Substitutions in a minibinder against a bacterial PilT protein domain protein

The target, a bacterial PilT protein domain protein: MTMYLIDTNIWLERLLDQDRSAEVQRLLAALPSRHLALSHFSLHSISVILGRYRRPDALIQFIDDLFITGDVHLVTVPPESFGRIVDAMTSHHLDFDDAYQYVATRLISGELVSFDADFDRSDLRRLTPATVFARLTASDTPPA

The starting minibinder: SEEQEDKDYKMMLKLFFQSIADWLEENGPSIVVFDAAQFREIYANHQKKNAAYLAKERARLAQ

Folding the sequences together gives this model.
Amino acid sequence: MTMYLIDTNIWLERLLDQDRSAEVQRLLAALPSRHLALSHFSLHSISVILGRYRRPDALIQFIDDLFITGDVHLVTVPPESFGRIVDAMTSHHLDFDDAYQYVATRLISGELVSFDADFDRSDLRRLTPATVFARLTASDTPPA
Amino acid sequence: SEEQEDKDYKMMLKLFFQSIADWLEENGPSIVVFDAAQFREIYANHQKKNAAYLAKERARLAQ
Repeated sequence: MTMYLIDTNIWLERLLDQDRSAEVQRLLAALPSRHLALSHFSLHSISVILGRYRRPDALIQFIDDLFITGDVHLVTVPPESFGRIVDAMTSHHLDFDDAYQYVATRLISGELVSFDADFDRSDLRRLTPATVFARLTASDTPPA
Repeated sequence: SEEQEDKDYKMMLKLFFQSIADWLEENGPSIVVFDAAQFREIYANHQKKNAAYLAKERARLAQ
């Protein structure tokens, strides 16, 4: 069972109705929520950003959709693992935000979905909505 | 007012993330993944604290 850690920029694309919002909505509708994870760092970042946009209603709806109605997992990097964040920053030239997501993905043995190509500097194979869809479509096609 | 809305939002966030931290202190700070039941417990406690804050703030503003 594959767990997908969905990076902050994917959630924000949908929440702020950006150019790729429809693509993200299709992805999130196609995956069972129990297979999705949101890091504590992403949740905090989204909360701050929605405040800047004066959208507290959107935050409440987001929490309800993911965690109350859905079964999305909340993931935290515990304090004893913060050294791994620092290591990722130096070894893979990731900023703290990306390094946190990298470590969170590793801790749950999951796969990262992100629009941020900076992760390609690491050994983590980054997925996008398009590559996840390609995987799901291939699984649904019976052998000829 | 916008200033009061901003204040209330910042307090709500403080209380929410404090509820997560308090839960971890009580239940195991090495936990990596929260399941749905754990999150709902945290969120219910947060909603109670936030409602108490909002009730106090409304009473203060009515004076």

All structures, and every verdict on whether a substitution helped, hurt or made no difference to binding, came from computation rather than measurement.

The first round changed binder tyrosine 9 to phenylalanine and phenylalanine 39 to isoleucine, and predicted binding was far worse. Tyr9, in the first helix, had hydrogen-bonded to the backbone of target Ser47, while Phe39, in the second, had rested against target Ile63, Phe67, Ile68 and Leu74. Losing either the hydroxyl or the broad ring could have been responsible.

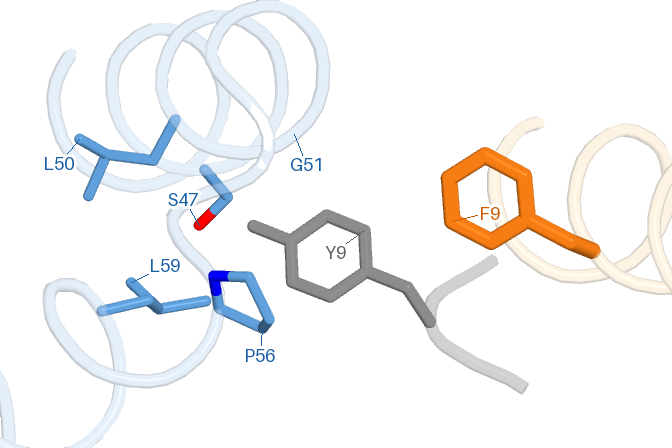
Tyrosine 9 (gray) to phenylalanine (orange), with target Ser47, Gly51, Pro56 and Leu59 in blue. In every panel, a dashed line is a polar contact in that particular model; the text goes by what most predictions agree on, which may be fewer bonds.

With phenylalanine 17 changed to asparagine, the binder was expected to bind far worse. The ring had projected from the first helix onto target His40, Leu43 and His44. The variant could not be placed reliably, but a small polar amide probably covered that patch poorly.

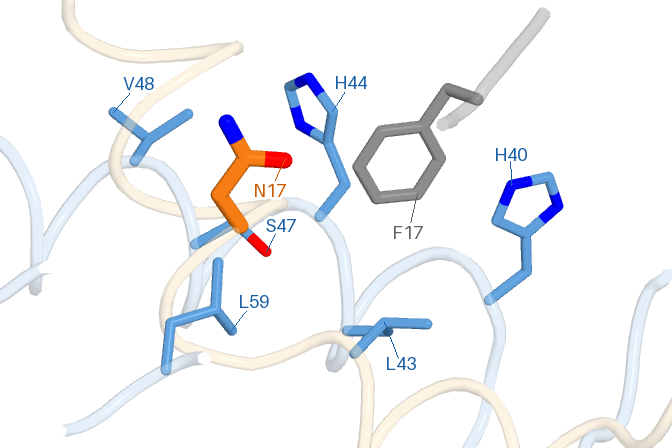
Phenylalanine 17 to asparagine, overlaid on the earlier pose near target His40, Leu43 and His44.

Tyrosine 9 to arginine, paired with serine 30 to threonine, also made modelled binding far worse. The tyrosine had lain against target Gly51, Pro56 and Leu59, an unlikely home for a charge. Ser30, in the binder's loop, had hydrogen-bonded to target Glu80, so either site may have suffered.

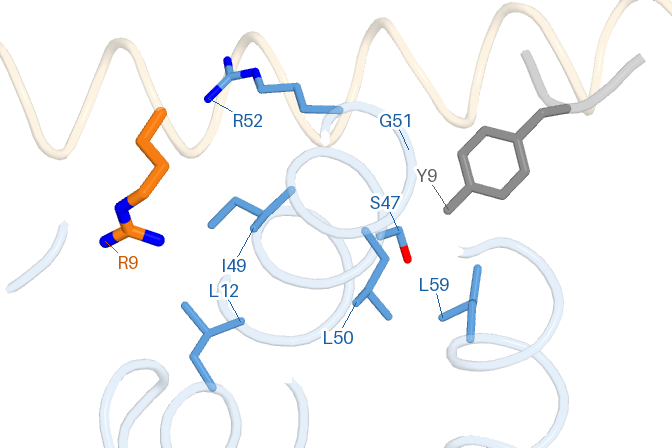
Tyrosine 9 to arginine, overlaid on the earlier pose near target Ser47, Gly51 and Leu59.

The fourth round changed phenylalanine 34 to threonine, with a far worse predicted result. This loop residue had shared a backbone hydrogen bond with target Leu74 and touched both Leu74 and Thr76. Threonine has the same backbone groups, which suggests that the loss of nonpolar side-chain surface mattered.

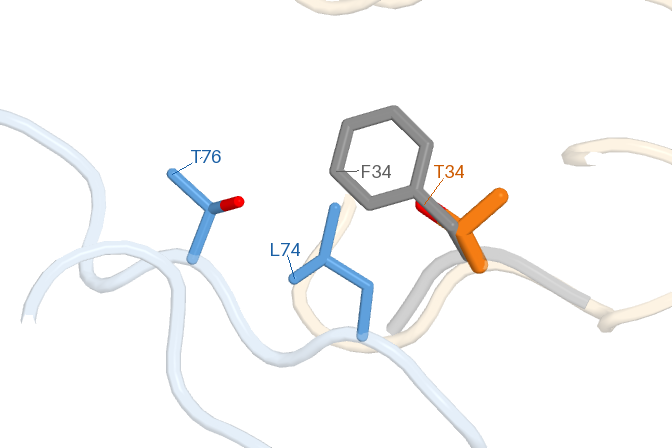
Phenylalanine 34 to threonine, beside target Leu74 and Thr76.

Leucine 13 to valine and phenylalanine 16 to leucine together gave far better predicted binding, and this variant became the working design. In the first helix, Val13 kept the contact with target Ser47. Leu16 only grazed target Ile63, whereas phenylalanine had pressed on Leu43 and Ile63, but binder Met12 now reached target Leu59. The smaller side chains may have let the helix settle more comfortably, although neither was tested alone.

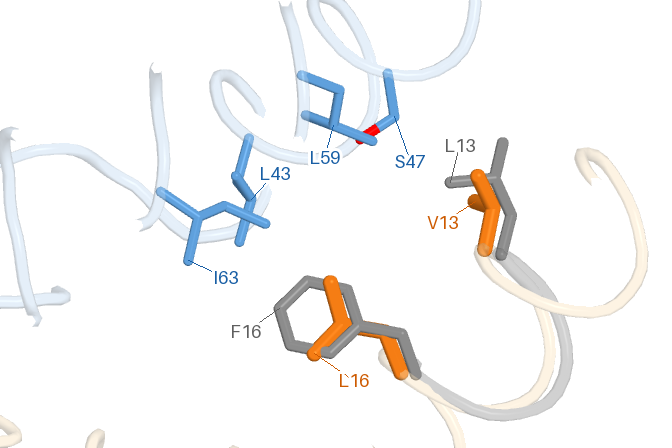
Leucine 13 to valine and phenylalanine 16 to leucine, with target Leu43, Ser47, Leu59 and Ile63.

Next came phenylalanine 17 to tyrosine with tyrosine 43 to lysine, a variant predicted to bind far worse. One substitution added a hydroxyl to the ring facing target His40, Leu43 and His44. The other put a charge on the second helix where Tyr43 had covered target Ile63 and Ile68. Burying either polar group could have been costly.

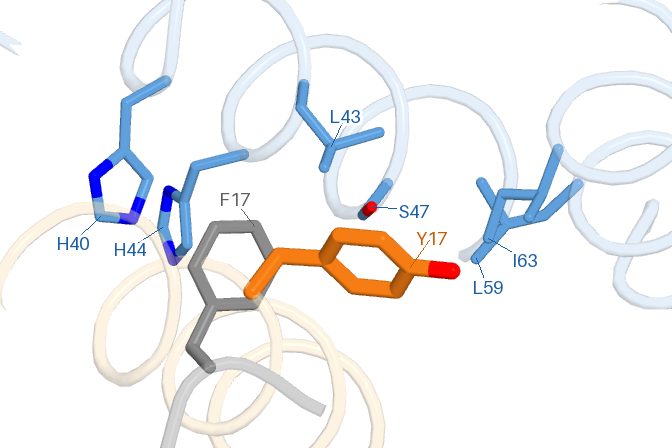
Phenylalanine 17 to tyrosine, superimposed on the earlier pose by target His40, Leu43 and His44.

Computed binding was again far worse after phenylalanine 17 to leucine and alanine 36 to glutamine. The pair removed the ring from the target's histidines and enlarged a small second-helix residue lying against target Asp71. This round could not separate the two effects.

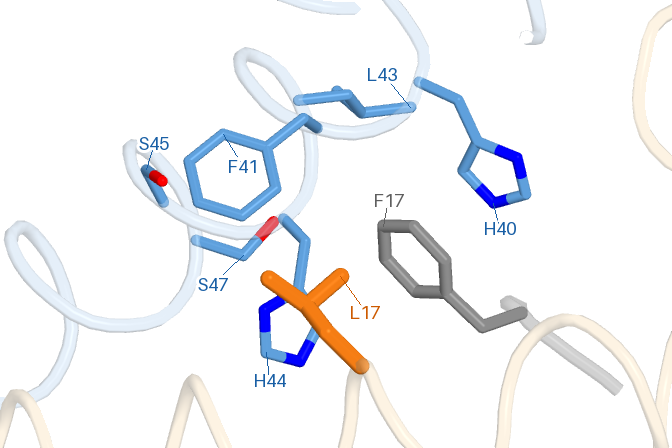
Phenylalanine 17 to leucine, superimposed on the earlier pose by target His40, Phe41, Leu43 and His44.

Methionine 12 to valine left the binder far worse in the predictions. From the first helix, Met12 had extended to target Leu59 and Ile60. Valine is shorter and less suited to a helix, so it may have fallen short of that hydrophobic pair.

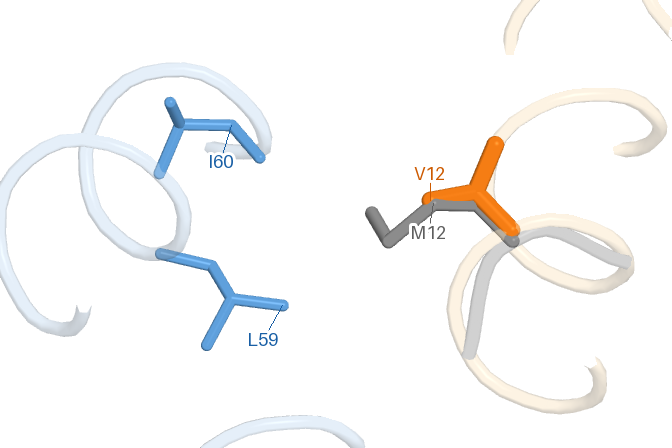
Methionine 12 to valine, with target Leu59 and Ile60.

The ninth round made phenylalanine 17 to leucine on its own, and the variant was predicted to bind far worse. This substitution was therefore enough to account for the seventh round's loss. Since leucine is also hydrophobic, target His40, Leu43 and His44 seemed to need the size or flat face of a ring.

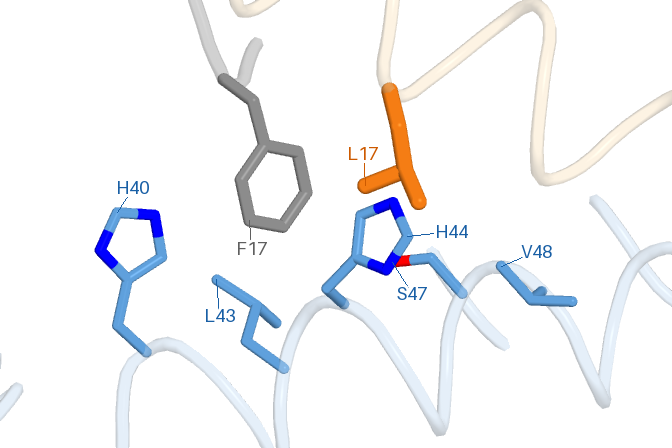
Phenylalanine 17 to leucine, laid onto the earlier pose with target His40, Leu43, His44 and Ser47.

Changing phenylalanine 17 to serine and arginine 40 to methionine made expected binding far worse. Arg40, in the second helix, had formed a salt bridge with target Asp71 and hydrogen bonds to the backbone of target Phe67, Ile68 and Gly70. Methionine cannot reproduce these, though removing the ring at position 17 may have sufficed.

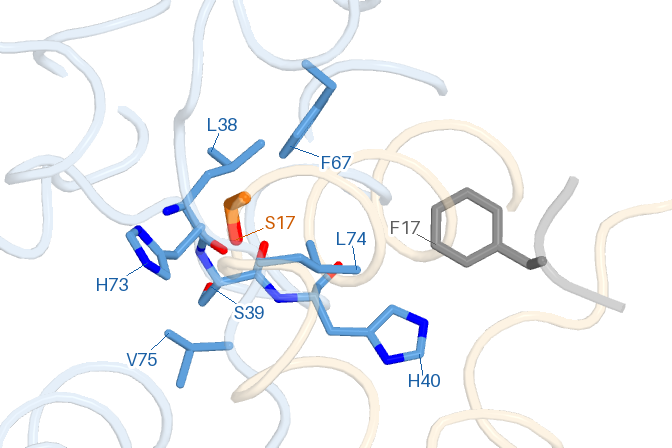
Phenylalanine 17 to serine, laid onto the earlier pose with target His40, Phe67 and Leu74.

A variant carrying valine 33 to leucine and aspartate 35 to threonine was predicted to bind better, and both loop substitutions joined the working design. Leu33 stayed against target His73 and also reached Ile108, while Thr35 brushed target Val72 as well as His73. Binder Ile31 gained a backbone hydrogen bond to target Thr76. Longer hydrophobic reach, or removal of a negative charge, may have seated the loop better.

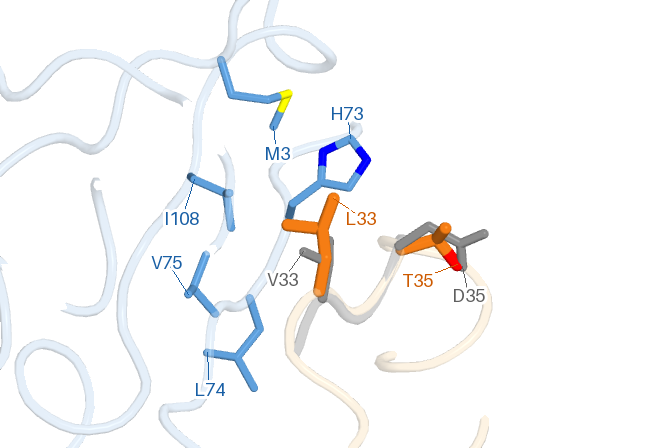
Valine 33 to leucine and aspartate 35 to threonine, with target His73 and Ile108.

Tyrosine 9 to glutamine with isoleucine 31 to tyrosine gave a far worse prediction, and no dependable bound arrangement. Glutamine lacked the ring that had covered target Gly51, Pro56 and Leu59, and the bulkier residue 31 may have disturbed the backbone bond to target Thr76.

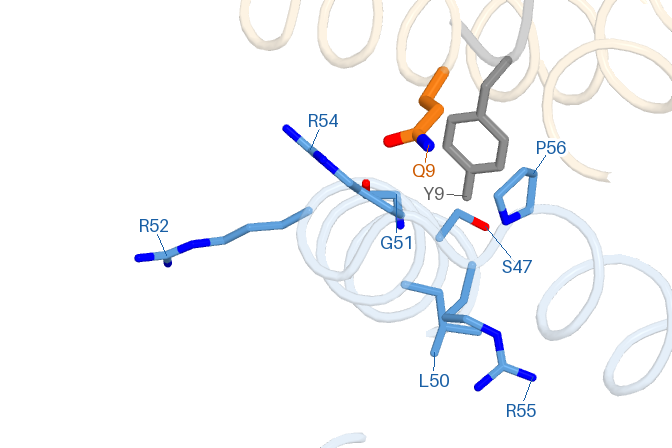
Tyrosine 9 to glutamine, near target Ser47, Gly51 and Pro56.

Predicted binding stayed about the same after valine 32 to threonine and alanine 36 to asparagine, and neither was kept. Thr32 preserved the backbone bond to target Thr76 and the contact with Pro78, but lost Leu107. Asn36 remained against target Asp71 and hydrogen-bonded to the backbone of Val72, while binder Phe34 gained a backbone bond to target His73. The polar gains may have offset the hydrophobic loss.

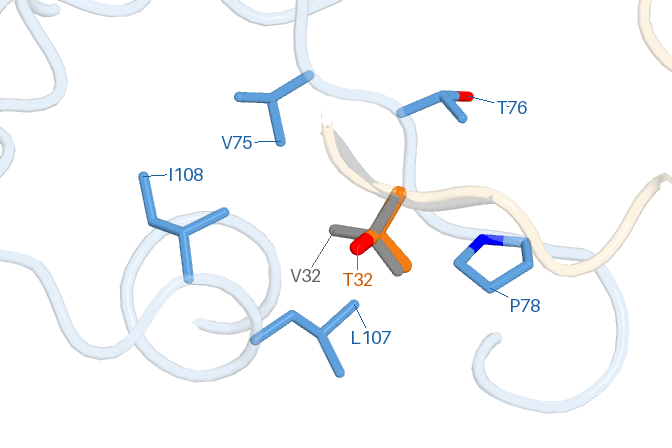
Valine 32 to threonine, with target Thr76, Pro78 and Leu107.

The fourteenth round combined serine 30 to isoleucine with isoleucine 31 to leucine, and modelled binding became far worse. Isoleucine had no hydroxyl to offer target Glu80, and altered branching at position 31 could have shifted the backbone away from target Thr76. The two explanations could not be told apart.

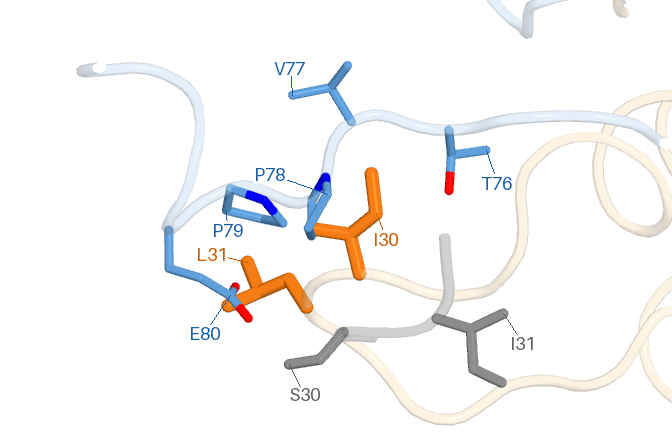
Serine 30 to isoleucine and isoleucine 31 to leucine, overlaid on the earlier pose near target Thr76 and Glu80.

Methionine 12 to leucine and arginine 40 to phenylalanine produced a design expected to bind far worse. Phenylalanine could replace neither the salt bridge to target Asp71 nor the hydrogen bonds to the backbone of Phe67 and Gly70. Branched leucine may also have fitted target Leu59 and Ile60 less well than flexible methionine.

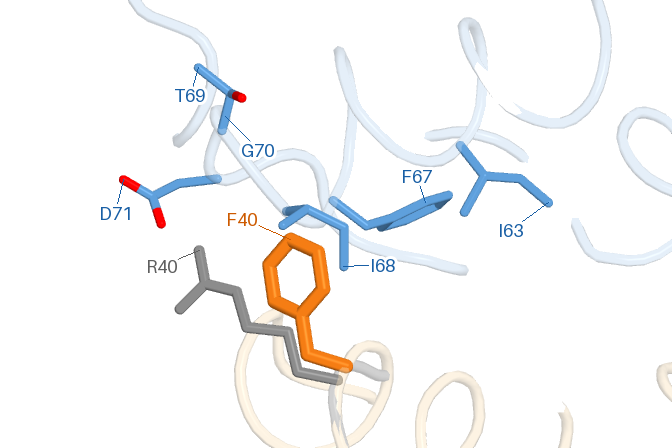
Arginine 40 to phenylalanine, overlaid on the earlier pose near target Phe67, Gly70 and Asp71.

With phenylalanine 34 changed to isoleucine, the binder was predicted to bind better and became the working design. Ile34 kept the backbone bond and packing with target Leu74 but no longer touched Thr76. Binder Ile20 and Leu24 now met target Leu74 and Thr76, respectively, although Met12 lost target Leu59 and Ile31 lost its bond to Thr76. A smaller side chain may have let the first helix approach this target strand, provided that, unlike threonine, it stayed fully nonpolar.

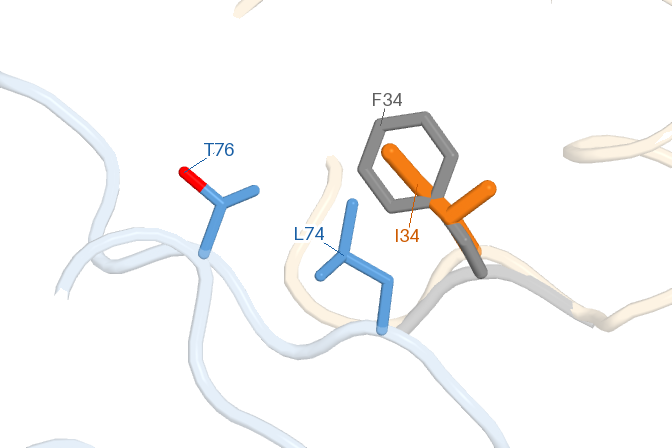
Phenylalanine 34 to isoleucine, beside target Leu74 and Thr76.

Alanine 36 to proline with arginine 40 to lysine left computed binding essentially unchanged, and the pair was not retained. Pro36 touched target His73 in addition to Asp71, and binder Met12 traded target Ile60 for Leu59. Lys40 lay against target Ile68 without the arginine's salt bridge or hydrogen bonds. Those bonds thus appeared dispensable in this combination, for reasons the contacts did not make clear.

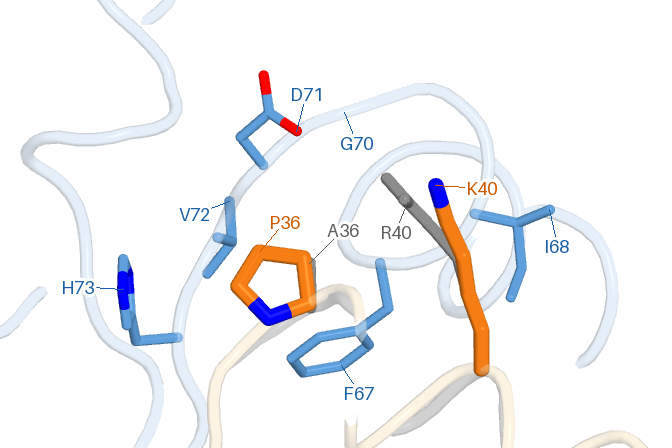
Alanine 36 to proline and arginine 40 to lysine, with target Ile68, Asp71 and His73.

The best design overall came from the sixteenth round. It carried Val13, Leu16, Leu33, Ile34 and Thr35, and was predicted to bind far better than the starting design.

Its sequence: SEEQEDKDYKMMVKLLFQSIADWLEENGPSIVLITAAQFREIYANHQKKNAAYLAKERARLAQ

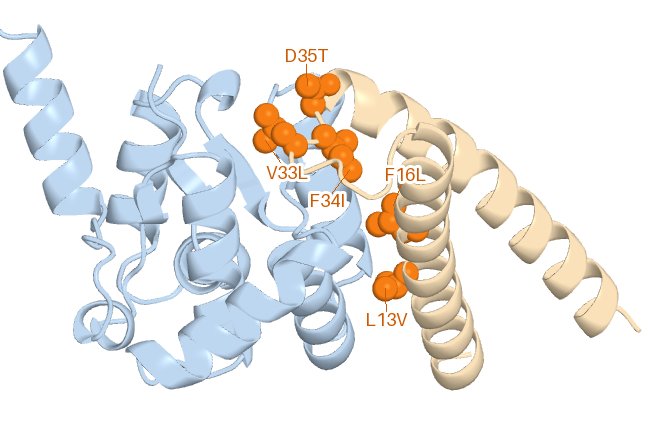
The final complex, with the target pale blue, the binder pale orange and side chains that differ from the start as orange spheres.

On the binder's first helix, the predictions favored phenylalanine at 17 against target His40, Leu43 and His44, and a long, flexible methionine at 12 near target Ile60. Valine at 13 and leucine at 16 were preferred as a pair over larger residues. Tyr9 seemed worth keeping, as did Phe39 and Tyr43, which covered the hydrophobic patch around target Ile63 from the second helix, although these three were replaced only alongside other substitutions.

In the loop, the predictions favored backbone pairing of positions 32 and 34 with target Thr76 and Leu74, a compact hydrophobic isoleucine at 34, and leucine at 33 together with threonine at 35. Less certainly, they supported serine at 30 for target Glu80 and a positive side chain at 40, while position 36 tolerated some variety. The clearest things to avoid were a nonaromatic residue at 17, a short branched one at 12 and a small polar one at 34.